User: The target is an FAD-binding FR-type domain-containing protein from an Acidobacteriota bacterium.

Target: MTKEGPQELAVGSYTVEVIRCRDLSSTVRSFELRFIDLDCFEFEPGQSIAIEFTLEGSQYIRPYSIASPPRRDNTLEICARYNPGGPGTRFLWALKPGTRFTITGPQGSFLLQASRIRDCIFIAAGTGIAPLRSMLYAVLEREEEPHVTLLFGVRDQADCLYDEEFVALARRNKNFSYRTVLSRPSNGWAGLRGYVQHHVEDAVNNRTALDVYVSGMTEMVEEIRQMLLGLGLDESSIHYEKFS

Starting nanobody: EVQLVESGGGLVQAGDSLRLSCTASGRTSNIFAVAWFRQAPGKEREFVSVILIKSGLTDYADSVRGRFSISADSAKNTVYLQMNSLKPEDTAVYYCAVIDNSGGDGDFEPEDYDHWGQGTQVTVSS

Computed backbone of the complex, before any changes:
């Protein structure tokens, strides 16, 4: 396997084996994968891989954001939302531990900012959490200990992907704040309500020397981008990707 | 901002070939994927083909698989759709669209695309 230096990460094709499939919610499943012939898969937090598969004689490709941080091992995690009838769903929901398939990557330019160290705000809805989870772990390893906030919007607490994990991270890291926003909370919810857009200004807290990473639906991302500009951030501080 | 310009449409007869071009300008370094969609009169816009720019991987709608071929020329910031064995059912306005800053949980729905061209008409007569 040919390898370039860090700034010139080459796209490669690899065989992986499913280690574990887990339901993160009623509609989202994670897949932990192990590379068969590779000791370490290099990527930048925020990047994606594409899976290649065949259904009924037709070949498909589908990209998925990497949900795990860069690791010193040969594993990788993705998560996927159930899309009835979609080829990606049909393939992924049929996977069992031990199944092997081909992935290609890394690629994508929604990346954790490396040229400067500033406080970070991560803003996600739904499966938009995947690339931000990867970035979060990388930022928390920085010796400068910038202040980090995760603002995560979902419908109800049962839809809070990786919730226990983020709660534990916030307890272990004094520089990390985890805030969940529920649009349809069950009875007894005492936390933030509505949509993440409604809580951006409070999370910014009158700062302009920030890097803000937004991952979610187009309307959400655009609304938040305009809000951040209005609060005094420049465009180079606002990093985003959009899903449907 | 990314701007997209489609070209190459026209009137052809069934069985003919046609090549569409989509040229991107502006902030093109972040383009993750380029796709072609089409919309026939009275119908919803539908996926035709996609290419992932870095890997070169391609995918196609079942209705065009084996007849259409997508390719990219990065030096010209241009993606092509070679359409062979055209049928009257292929008559539509063809749009190119891009995803910059890929996310994703998989599917290539029109809502996933950040920027769209204005479209080019392809008409296939019997």
């Amino acid at each position: 396997m040919t390898k370039e230096g860090p700034q010139e990460l080459a796209v490669g094709s690899y065989t992986v084996e499913v280690i574990r499939c887990r339901d993160l919610s009623s509609t989202v499943r994670s897949f932990e994968l192990r590379f068969i012939d590779l000791d370490c898969f290099e990527f930048e937090p925020g990047q994606s891989i594409a899976i290649e598969f065949t259904l009924e004689g037709s070949q498909y490709i589908r990209p998925y954001s990497i949900a795990s941080p860069p690791r010193r091992d040969n594993t990788l995690e993705i998560c996927a939302r159930y899309n009835p009838g979609g080829p990606g769903t049909r393939f992924l929901w049929a996977l069992k531990p031990g199944t092997r398939f081909t992935i290609t990557g890394p690629q994508g330019s929604f990346l954790l900012q490396a040229s400067r160290i500033r406080d970070c705000i991560f803003i996600a809805a739904g499966t938009g959490i995947a690339p931000l989870r990867s970035m979060l772990y990388a930022v928390l390893e920085r010796e400068e200990e910038p202040h980090v906030t995760l603002l995560f919007g979902v419908r109800d607490q049962a839809d809070c992907l990786y919730d226990e994990e983020f709660v534990a991270l916030a307890r272990r890291n004094k520089n990390f704040s985890y805030r969940t926003v529920l649009s349809r909370p069950s009875n007894g919810w005492a936390g933030l309500r509505g949509y993440v857009q409604h809580h951006v200004e409070d999370a910014v807290n009158n700062r302009t020397a920030l890097d803000v990473y937004v991952s979610g639906m187009t309307e959400m991302v655009e609304e938040i981008r305009q809000m951040l500009l209005g609060l005094g951030l420049d465009e180079s501080s606002i990093h985003y990707e959009k899903f449907s | 901002e990314v701007q997209l310009v489609e070209s190459g449409g026209g009137l052809v007869q069934a069985g003919d070939s046609l090549r569409l071009s989509c040229t991107a300008s502006g902030r093109t370094s972040n383009i993750f994927a380029v796709a072609w969609f089409r919309q026939a009169p009275g119908k919803e816009r539908e996926f035709v083909s996609v290419i992932l720019i870095k890997s070169g991987l391609t995918d196609y709608a079942d209705s065009v698989r084996g007849r259409f071929s997508i390719s990219a020329d990065s030096a010209k910031n241009t993606v092509y759709l070679q359409m062979n064995s055209l049928k009257p059912e292929d008559t539509a306005v063809y749009y190119c669209a891009v995803i910059d800053n890929s996310g994703g949980d998989g599917d290539f729905e029109p809502e996933d695309y950040d920027h769209w061209g204005q479209g080019t008409q392809v008409t296939v007569s019997s």

Where is the site?

Reply: Mainly on target strands around Ile61, Pro63 and Glu241, plus neighboring loops. Numbering is sequential, not by an antibody scheme. Replacements are in the nanobody; the residues they touch are the target's. Structures and binding effects are model predictions, so experiments might disagree.

User: CDR2's Leu57 rests against Glu52, Ile61 and Thr104. In CDR3, Ser102 grazes Ser48, Ser65 and Glu241, and Gly106 hydrogen-bonds to Pro63, backbone to backbone. If I introduce leucine 57 to tyrosine, serine 102 to threonine and glycine 106 to serine, does binding drop?

Reply: Yes, sharply in the prediction, with no reliable pose. Each replacement adds bulk, so crowding is possible.

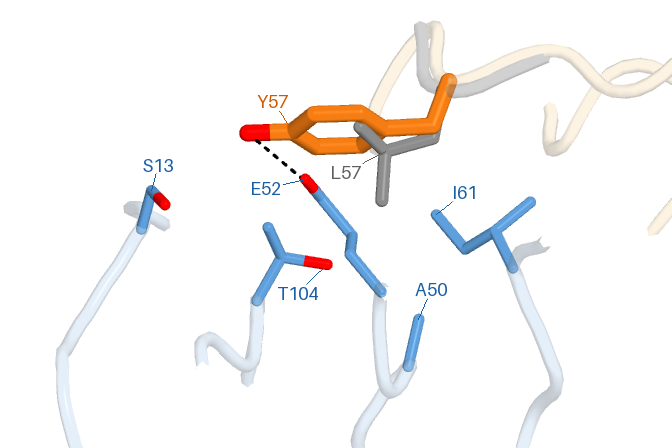
Leucine 57 to tyrosine near target Glu52, Ile61 and Thr104, with the old side chain gray, the new orange and the target blue. In every panel, a dashed line is a polar contact in that particular model; the discussion ignores those that don't recur across predictions.

User: CDR2's Ile53 has no steady contact. In CDR3, Asp105 salt-bridges Arg81 and Asp107 hydrogen-bonds Asn83. Briefly: isoleucine 53 to valine, aspartate 105 to glutamate, aspartate 107 to tyrosine, and binding?

Reply: Predicted binding is badly impaired, and placement is uncertain. Those polar contacts may need short side chains.

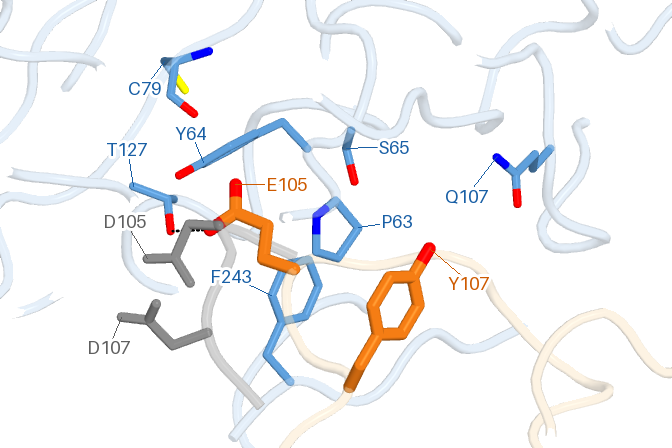
Aspartate 105 to glutamate and aspartate 107 to tyrosine, with target Pro63, Tyr64 and Ser65.

User: Gly56, like Ile53, lacks a steady partner, while CDR3's Gly104 bonds backbone to backbone with Ser65. Are isoleucine 53 to glutamate, glycine 56 to arginine and glycine 104 to serine tolerated?

Reply: Yes, and predicted affinity improves, making this mutant the current lead. Ser104 hydrogen-bonds Thr127, Glu53 brushes Gln107, and Arg56 finds no partner. The new hydroxyl may help anchor CDR3, though its effect isn't isolated.

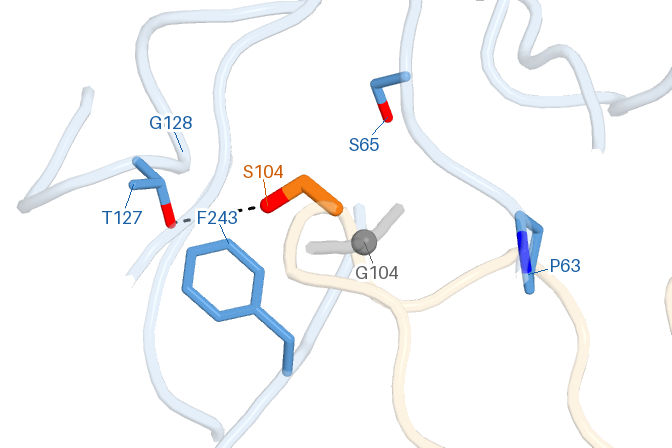
Glycine 104 to serine, with target Ser65 and Thr127.

User: In the current lead, CDR2's Lys54 salt-bridges Glu8 and touches Gln107; CDR3's Phe108 covers Ile61, Arg62 and Pro63. Do lysine 54 to glycine and phenylalanine 108 to tyrosine weaken or strengthen binding?

Reply: They greatly weaken modelled binding, leaving no convincing pose. Glycine removes the lysine's contacts and may loosen CDR2, but either replacement could be responsible.

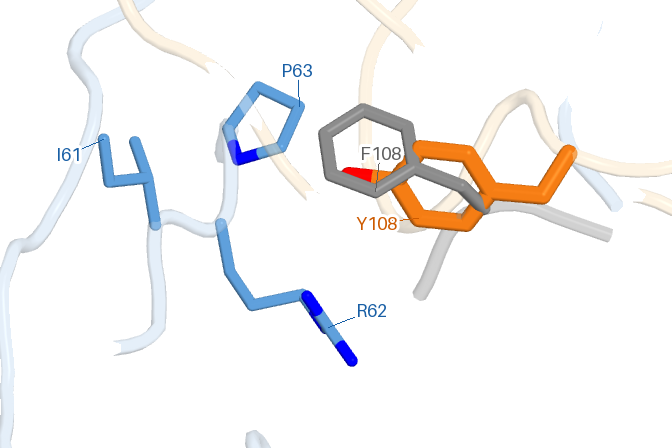
Phenylalanine 108 to tyrosine beside target Ile61, Arg62 and Pro63.

User: Ser102 now touches Pro63. Does serine 102 to lysine, together with lysine 54 to glycine and phenylalanine 108 to tyrosine, hurt binding?

Reply: Yes, the prediction is far worse, again without a settled pose. The other two fare badly already, so this says little about Lys102.

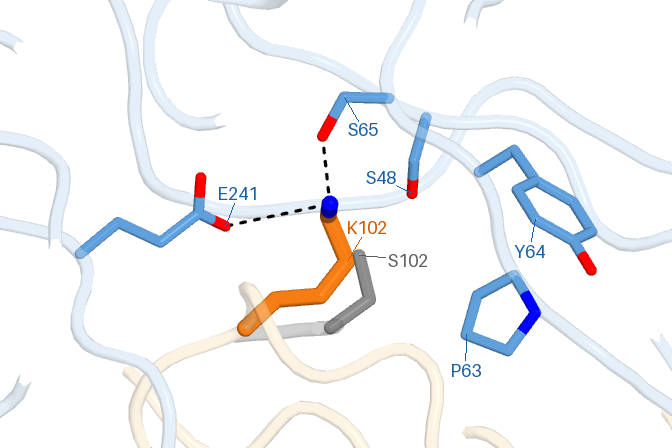
Serine 102 to lysine among target Ser48, Pro63, Ser65 and Glu241.

User: CDR1's Asn30 contacts Ser109, CDR3's Asp114 salt-bridges Lys242, and Leu57 keeps its patch. With asparagine 30 to serine, leucine 57 to aspartate and aspartate 114 to glutamate, does binding go down?

Reply: Yes, predicted binding falls steeply, and no clear pose emerges. One suspect is Asp57, which would put negative charge beside Glu52 and greasy Ile61.

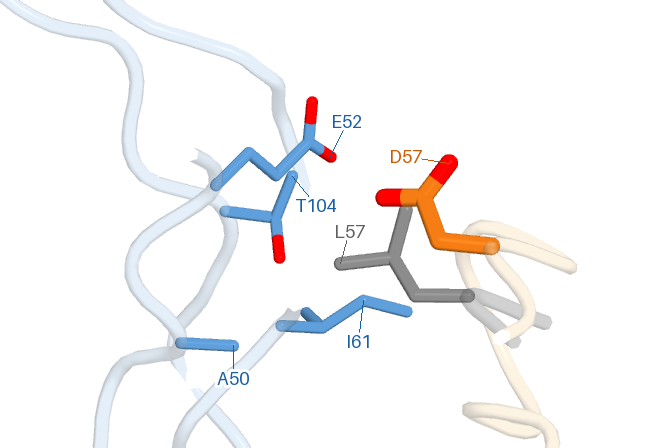
Leucine 57 to aspartate near target Glu52, Ile61 and Thr104.

User: CDR3's Ile99 has no lasting contact, and Phe108 lies over Ile61, Arg62 and Pro63. Briefly: isoleucine 99 to alanine, phenylalanine 108 to tyrosine, and binding?

Reply: Predicted binding improves, so this becomes the current lead. Tyr108 keeps the ring's packing and adds a hydrogen bond to Ile61's backbone. Ala99 has no steady contact, so any contribution is probably indirect. This casts suspicion on Gly54 in the earlier tyrosine mutants.

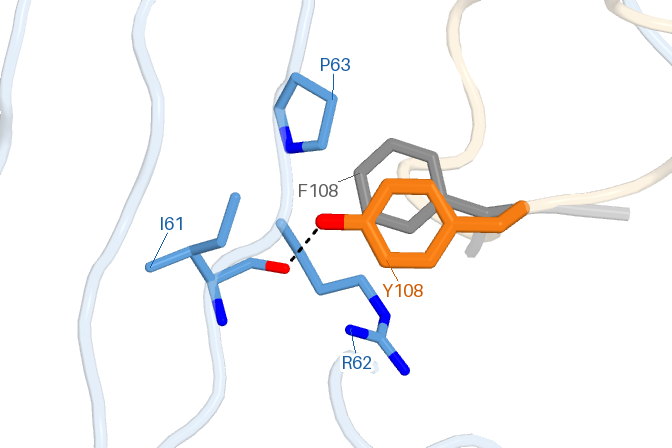
Phenylalanine 108 to tyrosine, with target Ile61, Arg62 and Pro63.

User: Ser102 now hydrogen-bonds Ser48 and Ser65, and Tyr108 has its backbone bond. Are serine 102 to alanine and tyrosine 108 to phenylalanine tolerated?

Reply: Yes, computed affinity is about unchanged, and the current lead stays. Both keep their packing but lose those bonds, and nanobody Ser104 loses Thr127. These bonds seem dispensable, so Tyr108's hydroxyl may not explain the previous gain.

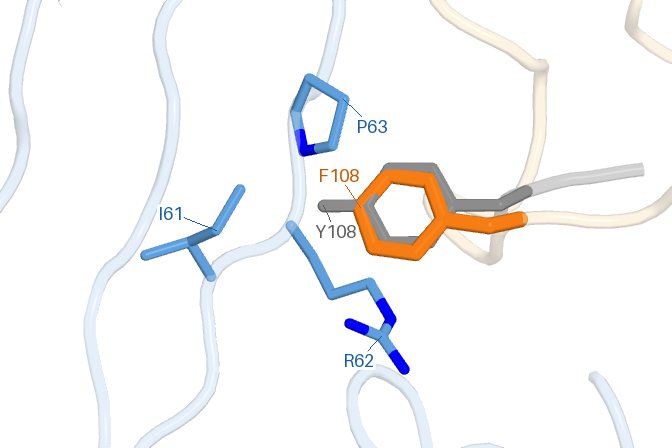
Tyrosine 108 to phenylalanine beside target Ile61, Arg62 and Pro63.

User: CDR2's Asp59 salt-bridges Arg62, touches Tyr60 and bonds to Ile61's backbone. CDR3's Asn101 bonds to Phe110's backbone and touches Glu241. Do aspartate 59 to tyrosine and asparagine 101 to methionine weaken or strengthen binding?

Reply: They weaken it greatly in the model, which cannot place the nanobody confidently. Losing a salt bridge and compact hydrogen-bonding groups is a plausible cause.

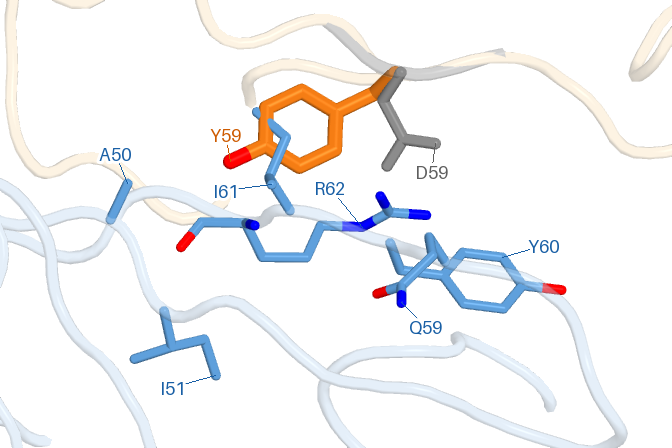
Aspartate 59 to tyrosine, overlaid on the earlier pose near target Tyr60, Ile61 and Arg62.

User: Lys54 now rests on Val11 and Gln107, and Leu57 on Glu52, Ile61 and Thr104. Do lysine 54 to glycine and leucine 57 to proline hurt binding?

Reply: Yes, predicted binding suffers heavily, with no dependable pose. Both sacrifice packing, and proline may distort CDR2.

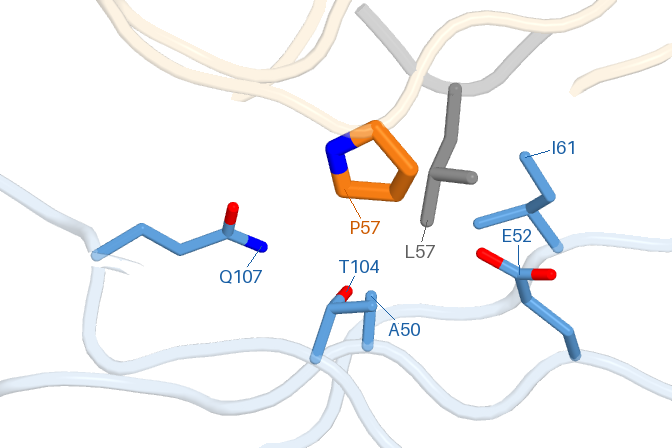
Leucine 57 to proline near target Glu52, Ile61 and Thr104.

User: In CDR3, Asp107 now salt-bridges Arg62 besides bonding to Asn83, and Glu109 touches Ser244. If I introduce aspartate 107 to asparagine and glutamate 109 to serine, does binding drop?

Reply: Yes, it is predicted to drop sharply, and the pose is unresolved. Asparagine keeps aspartate's size, so lost negative charge, at either position, may matter.

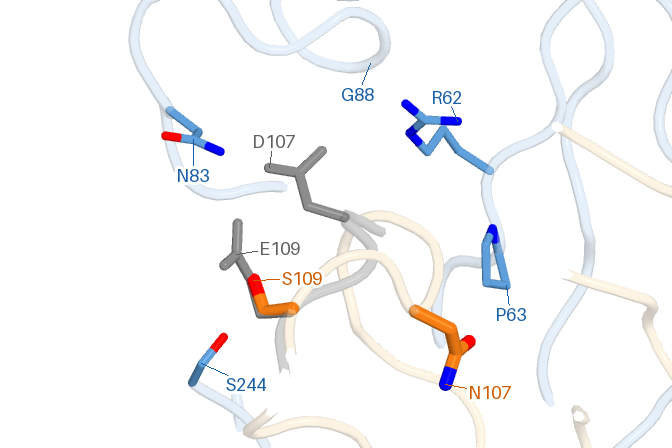
Aspartate 107 to asparagine and glutamate 109 to serine, overlaid on the earlier pose with target Arg62, Asn83 and Ser244.

User: Ser102 bonds to Ser48 and Ser65; CDR3's Glu111 touches Ser244 and bonds through its backbone to Thr218. Briefly: serine 102 to lysine, glutamate 111 to proline, and binding?

Reply: Modelled binding improves, giving a new current lead. Lys102 lies along Ser48, Pro63 and Tyr64, hydrogen-bonds Ser65 and salt-bridges Glu241. Pro111 keeps Ser244 but loses Thr218. Nanobody Ser104 gains bonds to Ser244, while a few CDR1 and CDR2 contacts disappear. Lysine probably fills space and matches the acid, and proline may stiffen the loop, but their effects aren't separated.

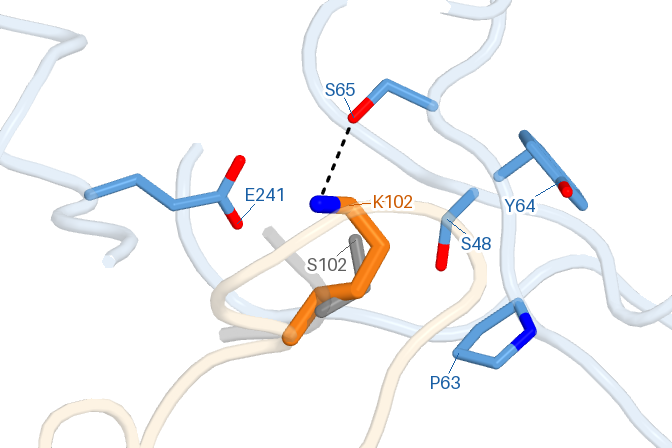
Serine 102 to lysine, with target Ser48, Tyr64, Ser65 and Glu241.

User: Glu53 grazes Gln107, while Tyr108 bonds to Ile61 and covers Arg62 and Pro63. Are glutamate 53 to aspartate and tyrosine 108 to arginine tolerated?

Reply: No, much predicted affinity is lost, along with a credible pose. Arginine likely suits this spot poorly, trading a ring for positive charge beside Arg62.

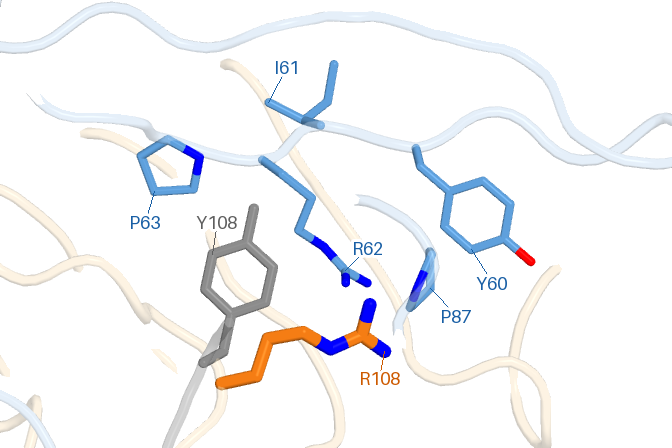
Tyrosine 108 to arginine, overlaid on the earlier pose near target Ile61, Arg62 and Pro63.

User: CDR2's Ser55 skims Val11, Thr104 and Gln107, Lys102 pairs with Glu241, and Ser104 bonds to Ser244. Do serine 55 to tyrosine, lysine 102 to arginine and serine 104 to leucine weaken or strengthen binding?

Reply: They weaken predicted binding severely, with no trustworthy placement. All three may crowd the site, and leucine lacks serine's hydroxyl.

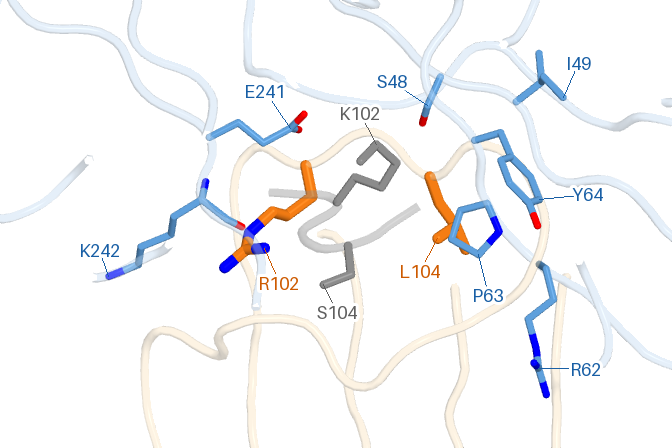
Lysine 102 to arginine and serine 104 to leucine, overlaid on the earlier pose near target Pro63, Tyr64 and Glu241.

User: Which design is best overall?

Reply: The mutant carrying Glu53, Arg56, Ala99, Lys102, Ser104, Tyr108 and Pro111, predicted to be far better than the start, with a confident interface.

Its sequence: EVQLVESGGGLVQAGDSLRLSCTASGRTSNIFAVAWFRQAPGKEREFVSVILEKSRLTDYADSVRGRFSISADSAKNTVYLQMNSLKPEDTAVYYCAVADNKGSDGDYEPPDYDHWGQGTQVTVSS

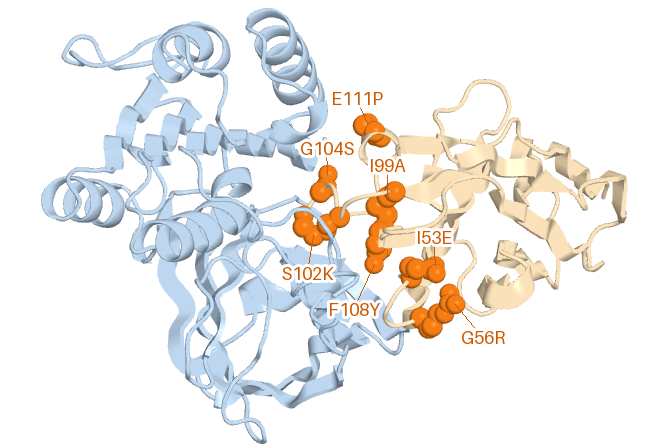
The final complex, target pale blue and nanobody pale orange, with changed side chains as orange spheres.

User: What does this target want?

Reply: The predictions favor an aromatic ring at nanobody position 108 over target Arg62 and Pro63, leucine at 57 against Ile61, and lysine retained at 54. Aspartates at 59, 107 and 114 face Arg62, Asn83 and Lys242. Position 101 appears to suit asparagine, 104 serine and 106 glycine, while lysine at 102, alongside proline at 111, reaches Glu241.

They disfavor glycine at 54, tyrosine, aspartate or proline at 57, arginine at 108, and removing the acids at 59 or 107. Every mutant combines replacements, so these individual preferences remain inferences.